The target is a helicase HerA barrel domain-containing protein from unclassified Candidatus Dadabacteria, possibly a single domain of it.

Target sequence: MSDYIGEVVESGTKGFIARSPRVGEAPPFGSFVRTDAGSPVYGLVYEIITGSREPGRKPDAYDMSMEELRREQPQIFELLKTEFHVLTLGYLEAGKIRFALSPLPPPLHSFVIECTDDEKEALSSEDFFLRAIITSPNVPADDLIISSLLGAQRARKNDKDFMVRMGKSLSRFLKDDYERLASILRRLL

Starting minibinder sequence: HPPLSPSAEAIVDRLFDRFQAEIKKIHKSGGDYDDEDIDRIVDRLIEELIDVADADRAERRARR

Backbone model:
């Protein structure tokens, strides 16, 4: 039984959007995810949005508690969708992760799953995911750095040497912005 | 990660204050003094921060 967390509904080389099978459910912000394929595309969840299935339309405001709304107008939840946005980190080629944009974006309707701890360890074996975050203009970079580093460290059983290496990489990437570096380091504690 | 104890937070505040003072001295002395000196200051800060956090967590676990 496939245990997927999303299905690709919009695909690009720099990232993709996946729709959750259940409104209100999605992989957490900063999660490492991949397409469920023999040659996966890997990425980070950087935004999760629930809204109307109808393009450009905002749901009505009902002035009801969630409990009242589910009881009295449950059908309105069928008009909603939950989608999550994924920043591409790399792809699998010839049994190796390439830290680059995939030659082709994932096919529409590809299933998306969370990365295993081994895959998170592999994706964080280099500092390219930090560079990908820092150079992406439309992601909340500092929050995404913190969430992804903590997730990767957990996958590595709280390896202290990993966090030292990543802090050094951050200092290089943020060379002239030492206040930003300090803020990020403090939040990683 | 759970929040650090007040005593550990005070140590962390002093480490960041020292770091900022060290960076200001380097910029005051002519800007491009030595990237290796900056790297050493950053490495020292990171290692000290990790040590403070680890010691604080270990102390709280030991109280049980």
């Amino acid at each position: 039984m496939s245990d997927y967390i999303g299905e690709v509904v919009e695909s690009g080389t720099k990232g993709f959007i996946a729709r959750s099978p259940r409104v209100g459910e999605a992989p957490p912000f900063g999660s490492f995810v991949r397409t469920d394929a023999g040659s996966p595309v890997y990425g980070l969840v950087y935004e999760i949005i629930t809204g109307s299935r109808e393009p450009g339309r905002k749901p009505d405001a009902y002035d009801m508690s969630m409990e009242e709304l589910r009881r009295e107008q449950p059908q309105i939840f069928e008009l909603l969708k939950t989608e999550f946005h994924v920043l591409t980190l790399g792809y699998l080629e010839a049994g190796k992760i390439r830290f680059a944009l995939s030659p082709l974006p994932p096919p529409l309707h590809s299933f998306v799953i969370e990365c295993t701890d081994d895959e998170k360890e592999a994706l964080s074996s280099e500092d390219f995911f930090l560079r990908a975050i820092i150079t992406s203009p439309n992601v909340p970079a500092d929050d995404l750095i913190i969430s992804s580093l903590l997730g990767a460290q957990r996958a590595r059983k709280n390896d202290k040497d990993f966090m030292v290496r990543m802090g050094k990489s951050l200092s290089r990437f943020l060379k002239d912005d030492y206040e930003r570096l300090a803020s990020i380091l403090r939040r990683l504690l | 990660h759970p929040p650090l104890s007040p005593s550990a937070e005070a140590i962390v505040d002093r480490l960041f204050d020292r770091f900022q003072a060290e960076i200001k001295k380097i910029h005051k002395s002519g800007g491009d003094y030595d990237d290796e000196d900056i790297d050493r200051i950053v490495d020292r800060l990171i290692e000290e921060l990790i040590d403070v956090a680890d010691a604080d967590r270990a102390e709280r676990r030991a109280r049980r």

All structures and outcomes here are computed predictions, and real binding may differ.

## I50V

Ile50, in the binder's second helix, rests against the target's Lys160. What happens when I50V shortens it by one carbon? The mutation is predicted to boost binding greatly, and this mutant becomes the baseline. Val50 touches both Lys160 and Val164, while the target's Lys168 trades its salt bridge with the binder's Asp43 for one with Glu47. The smaller side chain may let the helix settle more comfortably.

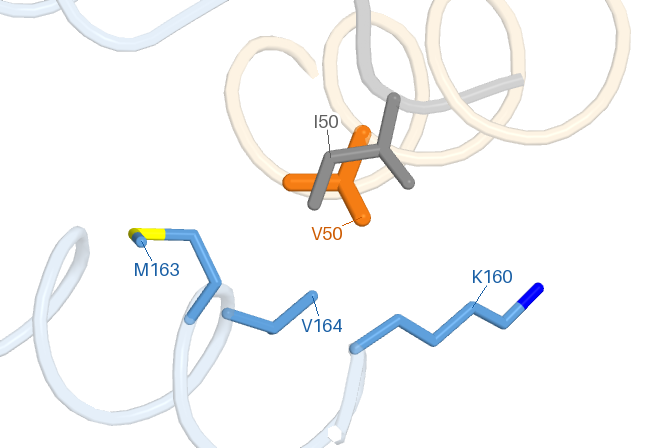
I50V beside the target's Lys160, Met163 and Val164, with the old side chain gray, the new one orange and target residues blue. Here and below, any dashes link polar atoms that lie close in one sampled model; only those that persist from model to model count as bonds in the text.

## I46M

One turn away, the binder's Ile46 sits among the target's Val164, Gly167, Lys168 and Leu185. How does the longer, unbranched side chain of I46M fare? The modelled interaction gets weaker, so Ile46 stays. Met46 reaches Met163 but leaves Lys168, and the binder's recently gained Glu47 salt bridge disappears. This patch probably selects for shape as well as hydrophobicity.

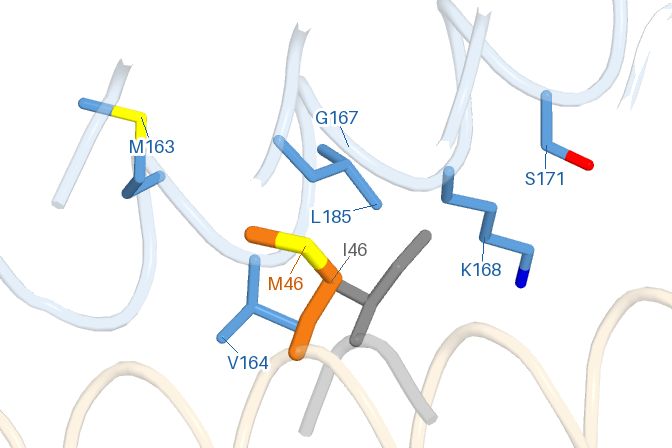
I46M with the target's Met163, Val164, Gly167, Lys168, Ser171 and Leu185.

## V42T

Val42, also in the binder's second helix, only grazes the target's Ser171, Tyr178 and Leu181. What does V42T do by exchanging a methyl for a hydroxyl? It is predicted to stabilize the complex and joins the baseline. Thr42 still just brushes Ser171 and Leu181, while the binder's His27 now meets Tyr178. A partly polar site may suit threonine, though these contacts do not clearly explain the gain.

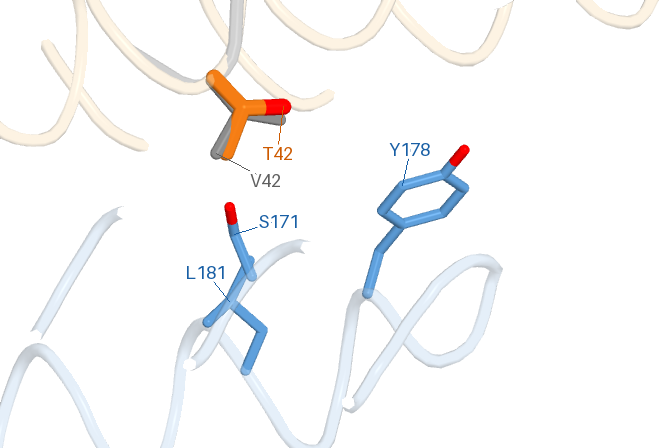
V42T near the target's Ser171, Tyr178 and Leu181.

## H1Q

The binder's first residue, His1, lies in a loop and lightly touches the target's Leu150, Leu188 and Leu189. Does H1Q make a difference? Predicted binding is about the same, and His1 remains. Gln1 forms a hydrogen bond to the Leu188 backbone, but a bond from a presumably mobile chain end may be worth little.

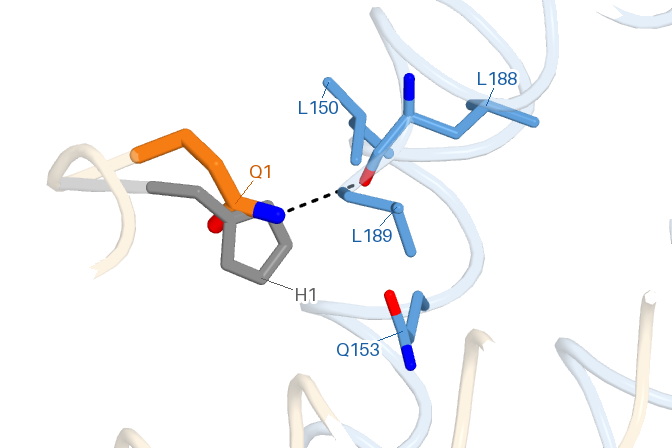
H1Q with the target's Leu150, Gln153, Leu188 and Leu189.

## D54F

Asp54, in the binder's second helix, forms a salt bridge with the target's Lys160. What if D54F puts an aromatic ring there? The calculation has no real preference, so the baseline stands. Phe54 lies against Asn158, Asp159 and Lys160, and this wider contact may offset the lost charge pair.

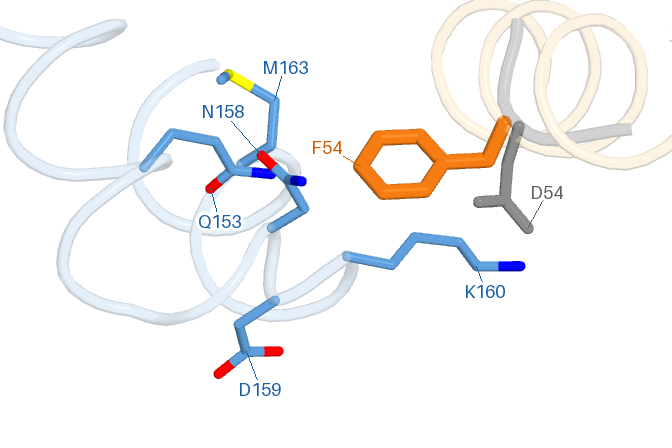
D54F near the target's Gln153, Asn158, Asp159, Lys160 and Met163.

## I46E

The binder's Ile46 touches the target's Lys168 as well as Val164, Gly167 and Leu185. How does the negative charge of I46E play out? By the model, this mutant is far less likely to bind, and it is discarded. No reliable bound arrangement emerges, so its contacts are unknown. Burying a carboxylate in a mostly nonpolar patch probably costs more than a nearby lysine can repay.

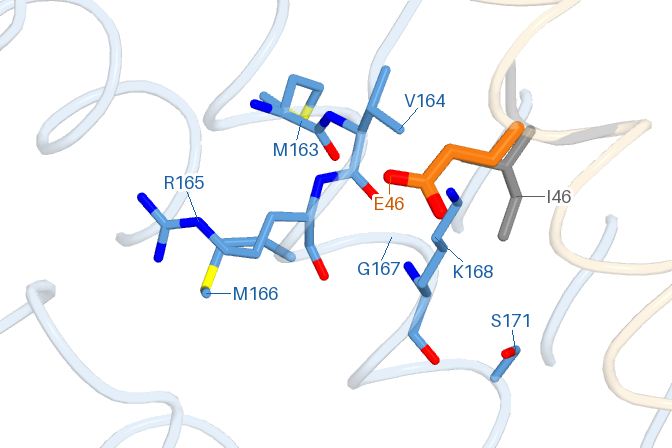
I46E, laid onto the baseline's pose, with the target's Met163 through Lys168 and Ser171.

## L4V

Leu4, in the binder's opening loop, makes only faint contact with the target's Leu189. What follows from trimming it with L4V? The mutation is predicted to diminish binding sharply, and leucine is retained. Val4 still skims Leu189, but the binder's His27 and Ile38 lose the target's Tyr178, and Ile46 loses Leu185. The local contact cannot explain this; perhaps Leu4 supports the binder's own fold.

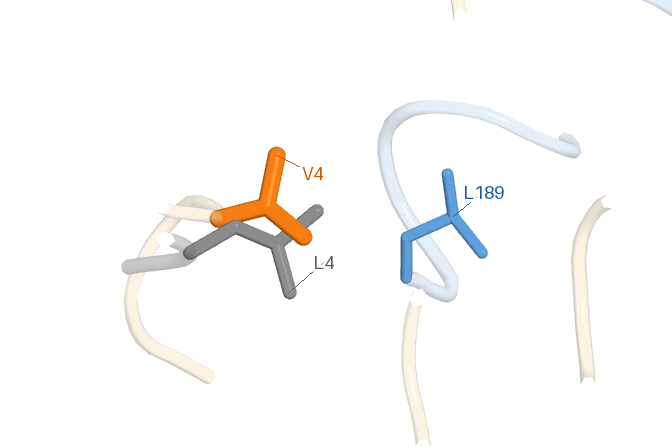
L4V beside the target's Leu189.

## I38V

The binder's Ile38, early in the second helix, leans on the target's Tyr178. Does removing a carbon with I38V matter? The modelled interaction is essentially unchanged, and the mutation is not adopted. Val38 touches the same ring, suggesting that the extra carbon contributes little.

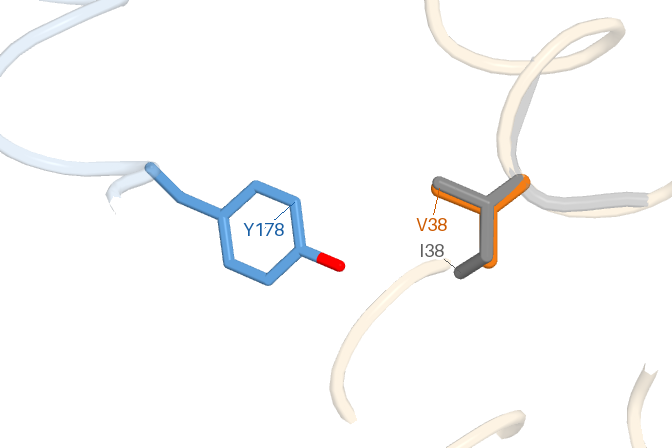
I38V beside the target's Tyr178.

## V12Y

In the binder's first helix, Val12 rests on the target's last residue, Leu189. What comes of the much larger side chain in V12Y? It is disfavored by the calculation, so valine stays. Tyr12 keeps the Leu189 contact and even adds a hydrogen bond to its backbone. The contacts alone do not explain the decline, but the ring may be too bulky here.

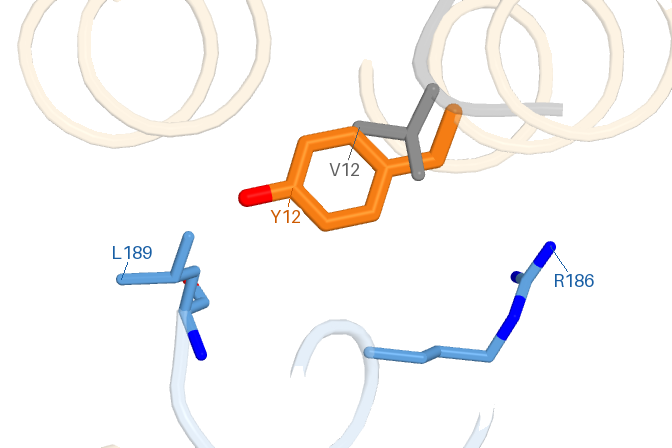
V12Y with the target's Arg186 and Leu189.

## H27K

His27, late in the binder's first helix, touches the target's Tyr178. How does the flexible, positive side chain of H27K compare? This mutant is about as likely to bind, by the model, and the baseline keeps histidine. Lys27 also lies against Tyr178, so the contact seems not to require a ring.

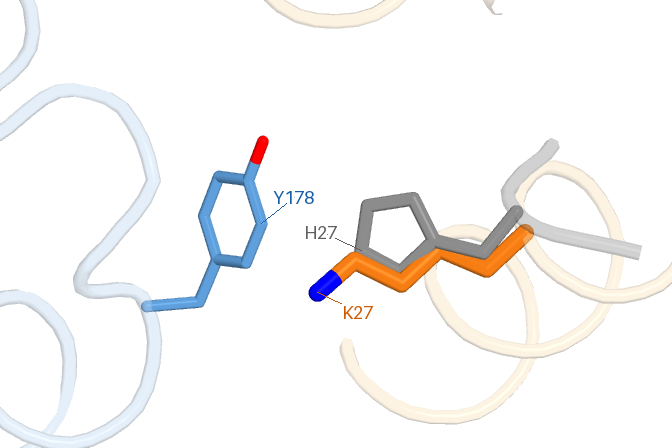
H27K beside the target's Tyr178.

## L45Q

Leu45, in the binder's second helix, sits just within reach of the target's Leu185. What happens when L45Q makes it polar? Predicted stability hardly moves, and Leu45 is kept. Gln45 has no consistent target contact. The binder's Phe19 and His27 leave the target's Tyr178, while Phe19 gains Ala182 and the binder's Asp39 pairs with Lys175, changes that may balance out.

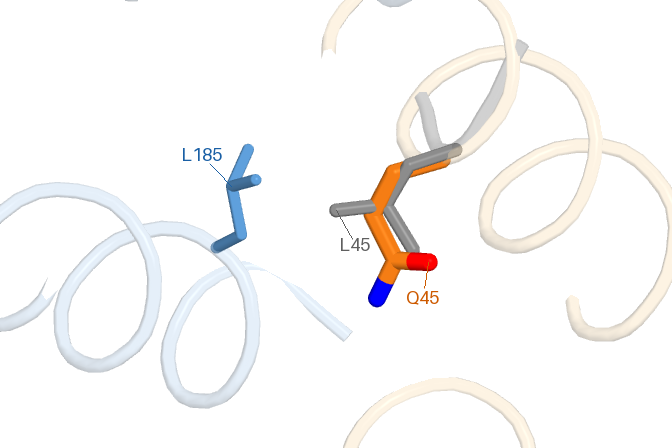
L45Q near the target's Leu185.

## I23L

Ile23, in the binder's first helix, is another neighbor of the target's Tyr178. Does moving the side chain's branch with I23L change anything? The calculation treats the two about equally, leaving the baseline as it is. Leu23 holds the Tyr178 contact, although the binder's His27 loses it. Either hydrophobic shape appears adequate.

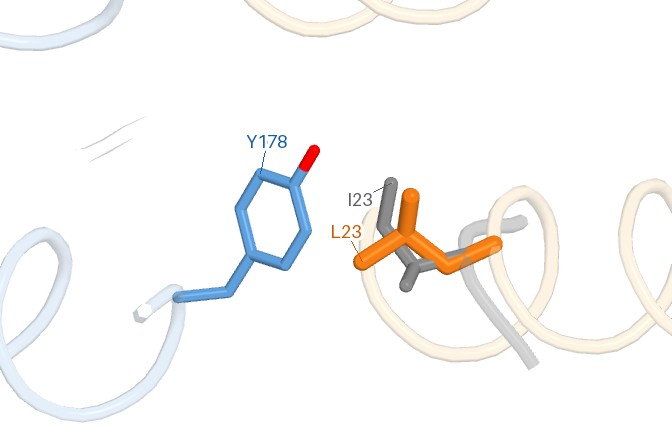
I23L beside the target's Tyr178.

## V12W

What if V12W replaces the binder's Val12, which touches the target's Leu189, with a double ring? It is predicted to destabilize the complex severely and is dropped. Trp12 reaches both Arg186 and Leu189, but the target's Tyr178 loses the binder's Ile23, His27 and Ile38, meeting Gln20 and forming a backbone hydrogen bond with Phe16 instead. Together with the tyrosine result, this suggests crowding, here enough to shift the binder.

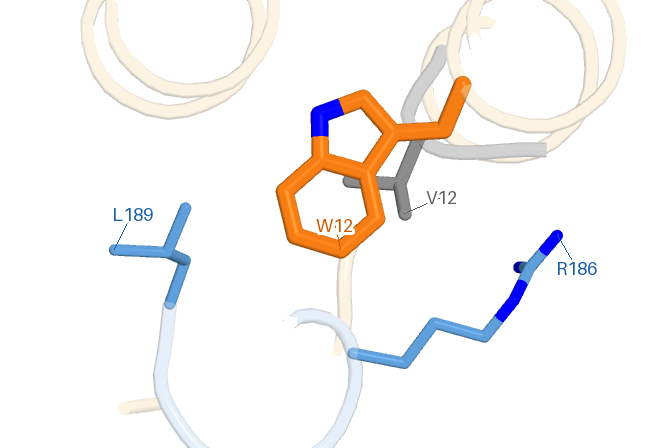
V12W with the target's Arg186 and Leu189.

## I38K

The binder's Ile38 still lies against the target's Tyr178. What is the effect of a long, positively charged side chain, as in I38K? The modelled interaction gets stronger, and this mutant becomes the baseline. Lys38 trades Tyr178 for a salt bridge with the target's Asp176. The binder's Thr42 now touches Tyr178 and hydrogen-bonds to Ser171, and its His1 bonds to the Leu189 backbone. Since valine at position 38 made no difference, reaching the acidic loop residue is the likely advantage.

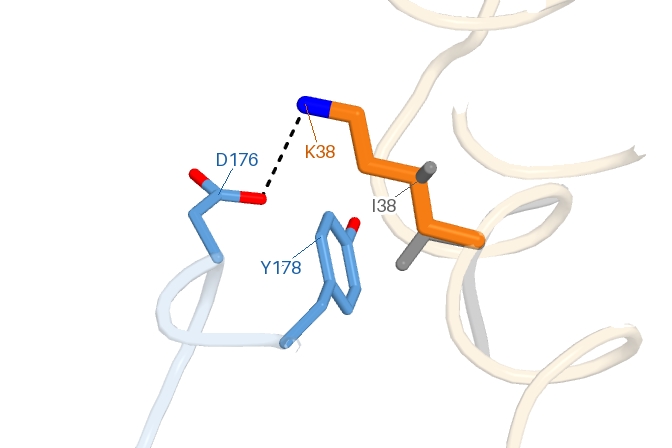
I38K with the target's Asp176 and Tyr178.

## D54F with Lys38

In this baseline, the binder's Asp54 touches the target's Lys160 without a salt bridge. How does D54F fare in that setting? Once again predicted binding stays level, and aspartate remains. Phe54 covers Asn158, Asp159 and Lys160 as before, while the binder's Ile46 loses Val164. Extra surface contact at this edge seems to bring no net benefit.

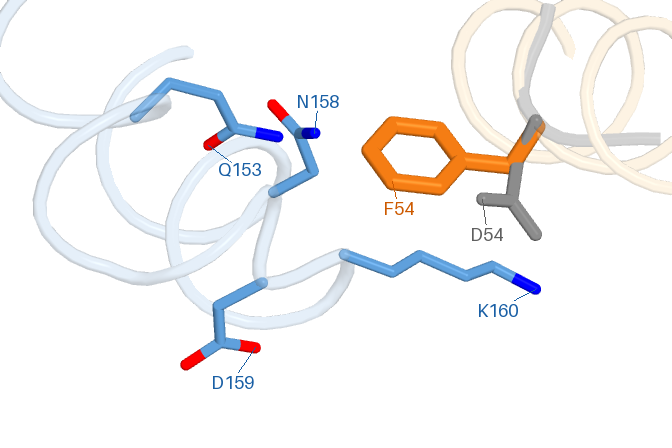
D54F near the target's Gln153, Asn158, Asp159 and Lys160.

## F16L

Phe16, in the binder's first helix, spans the target's Ala182, Leu185 and Arg186. What results when F16L swaps its ring for a smaller aliphatic group? The mutation is predicted to diminish binding, so Phe16 stays. Leu16 holds only Arg186, and the binder's Thr42 loses Ser171, Tyr178 and Leu181. The ring probably fills space that leucine cannot, helping to seat both helices.

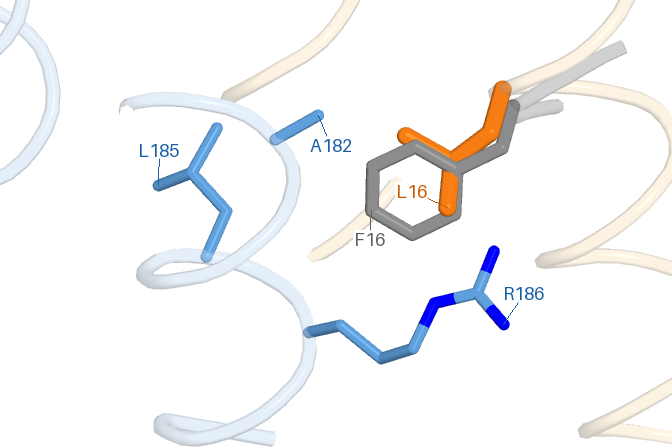
F16L with the target's Ala182, Leu185 and Arg186.

## What the target wants

The best design carries I50V, V42T and I38K, and by the model it is far more likely to bind than the starting one.

Final sequence: HPPLSPSAEAIVDRLFDRFQAEIKKIHKSGGDYDDEDKDRITDRLIEELVDVADADRAERRARR

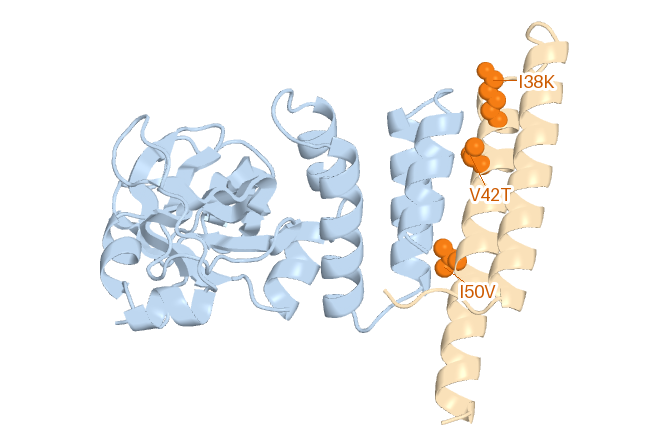
The whole final complex, with the target pale blue, the binder pale orange and side chains that differ from the start as orange spheres.

The predictions favor a closely fitted hydrophobic center. On the binder, that means isoleucine at 46 against the target's Val164, Gly167 and Leu185, a compact valine at 50 against Lys160, Met163 and Val164, phenylalanine at 16 over Ala182, Leu185 and Arg186, and a small residue at 12 beside Leu189. The binder's Phe19 and Ile23 lie against the target's Tyr178, with leucine serving equally well at 23.

Around that center, the calculation favors threonine at binder position 42, near the target's Ser171, and lysine at 38, opposite Asp176. Acidic binder residues also pair with the target's basic ones: Asp13 with Arg186, Asp35 with Lys175, Asp39 and Asp43 with Arg172, Glu47 with Lys168, and Asp51 with Lys160. These pairs were not tested individually.

Binder positions 1, 27, 45 and 54 tolerate the substitutions tried. The predictions argue against methionine and especially glutamate at 46, large aromatic rings at 12, and shrinking Phe16 to leucine or Leu4 to valine.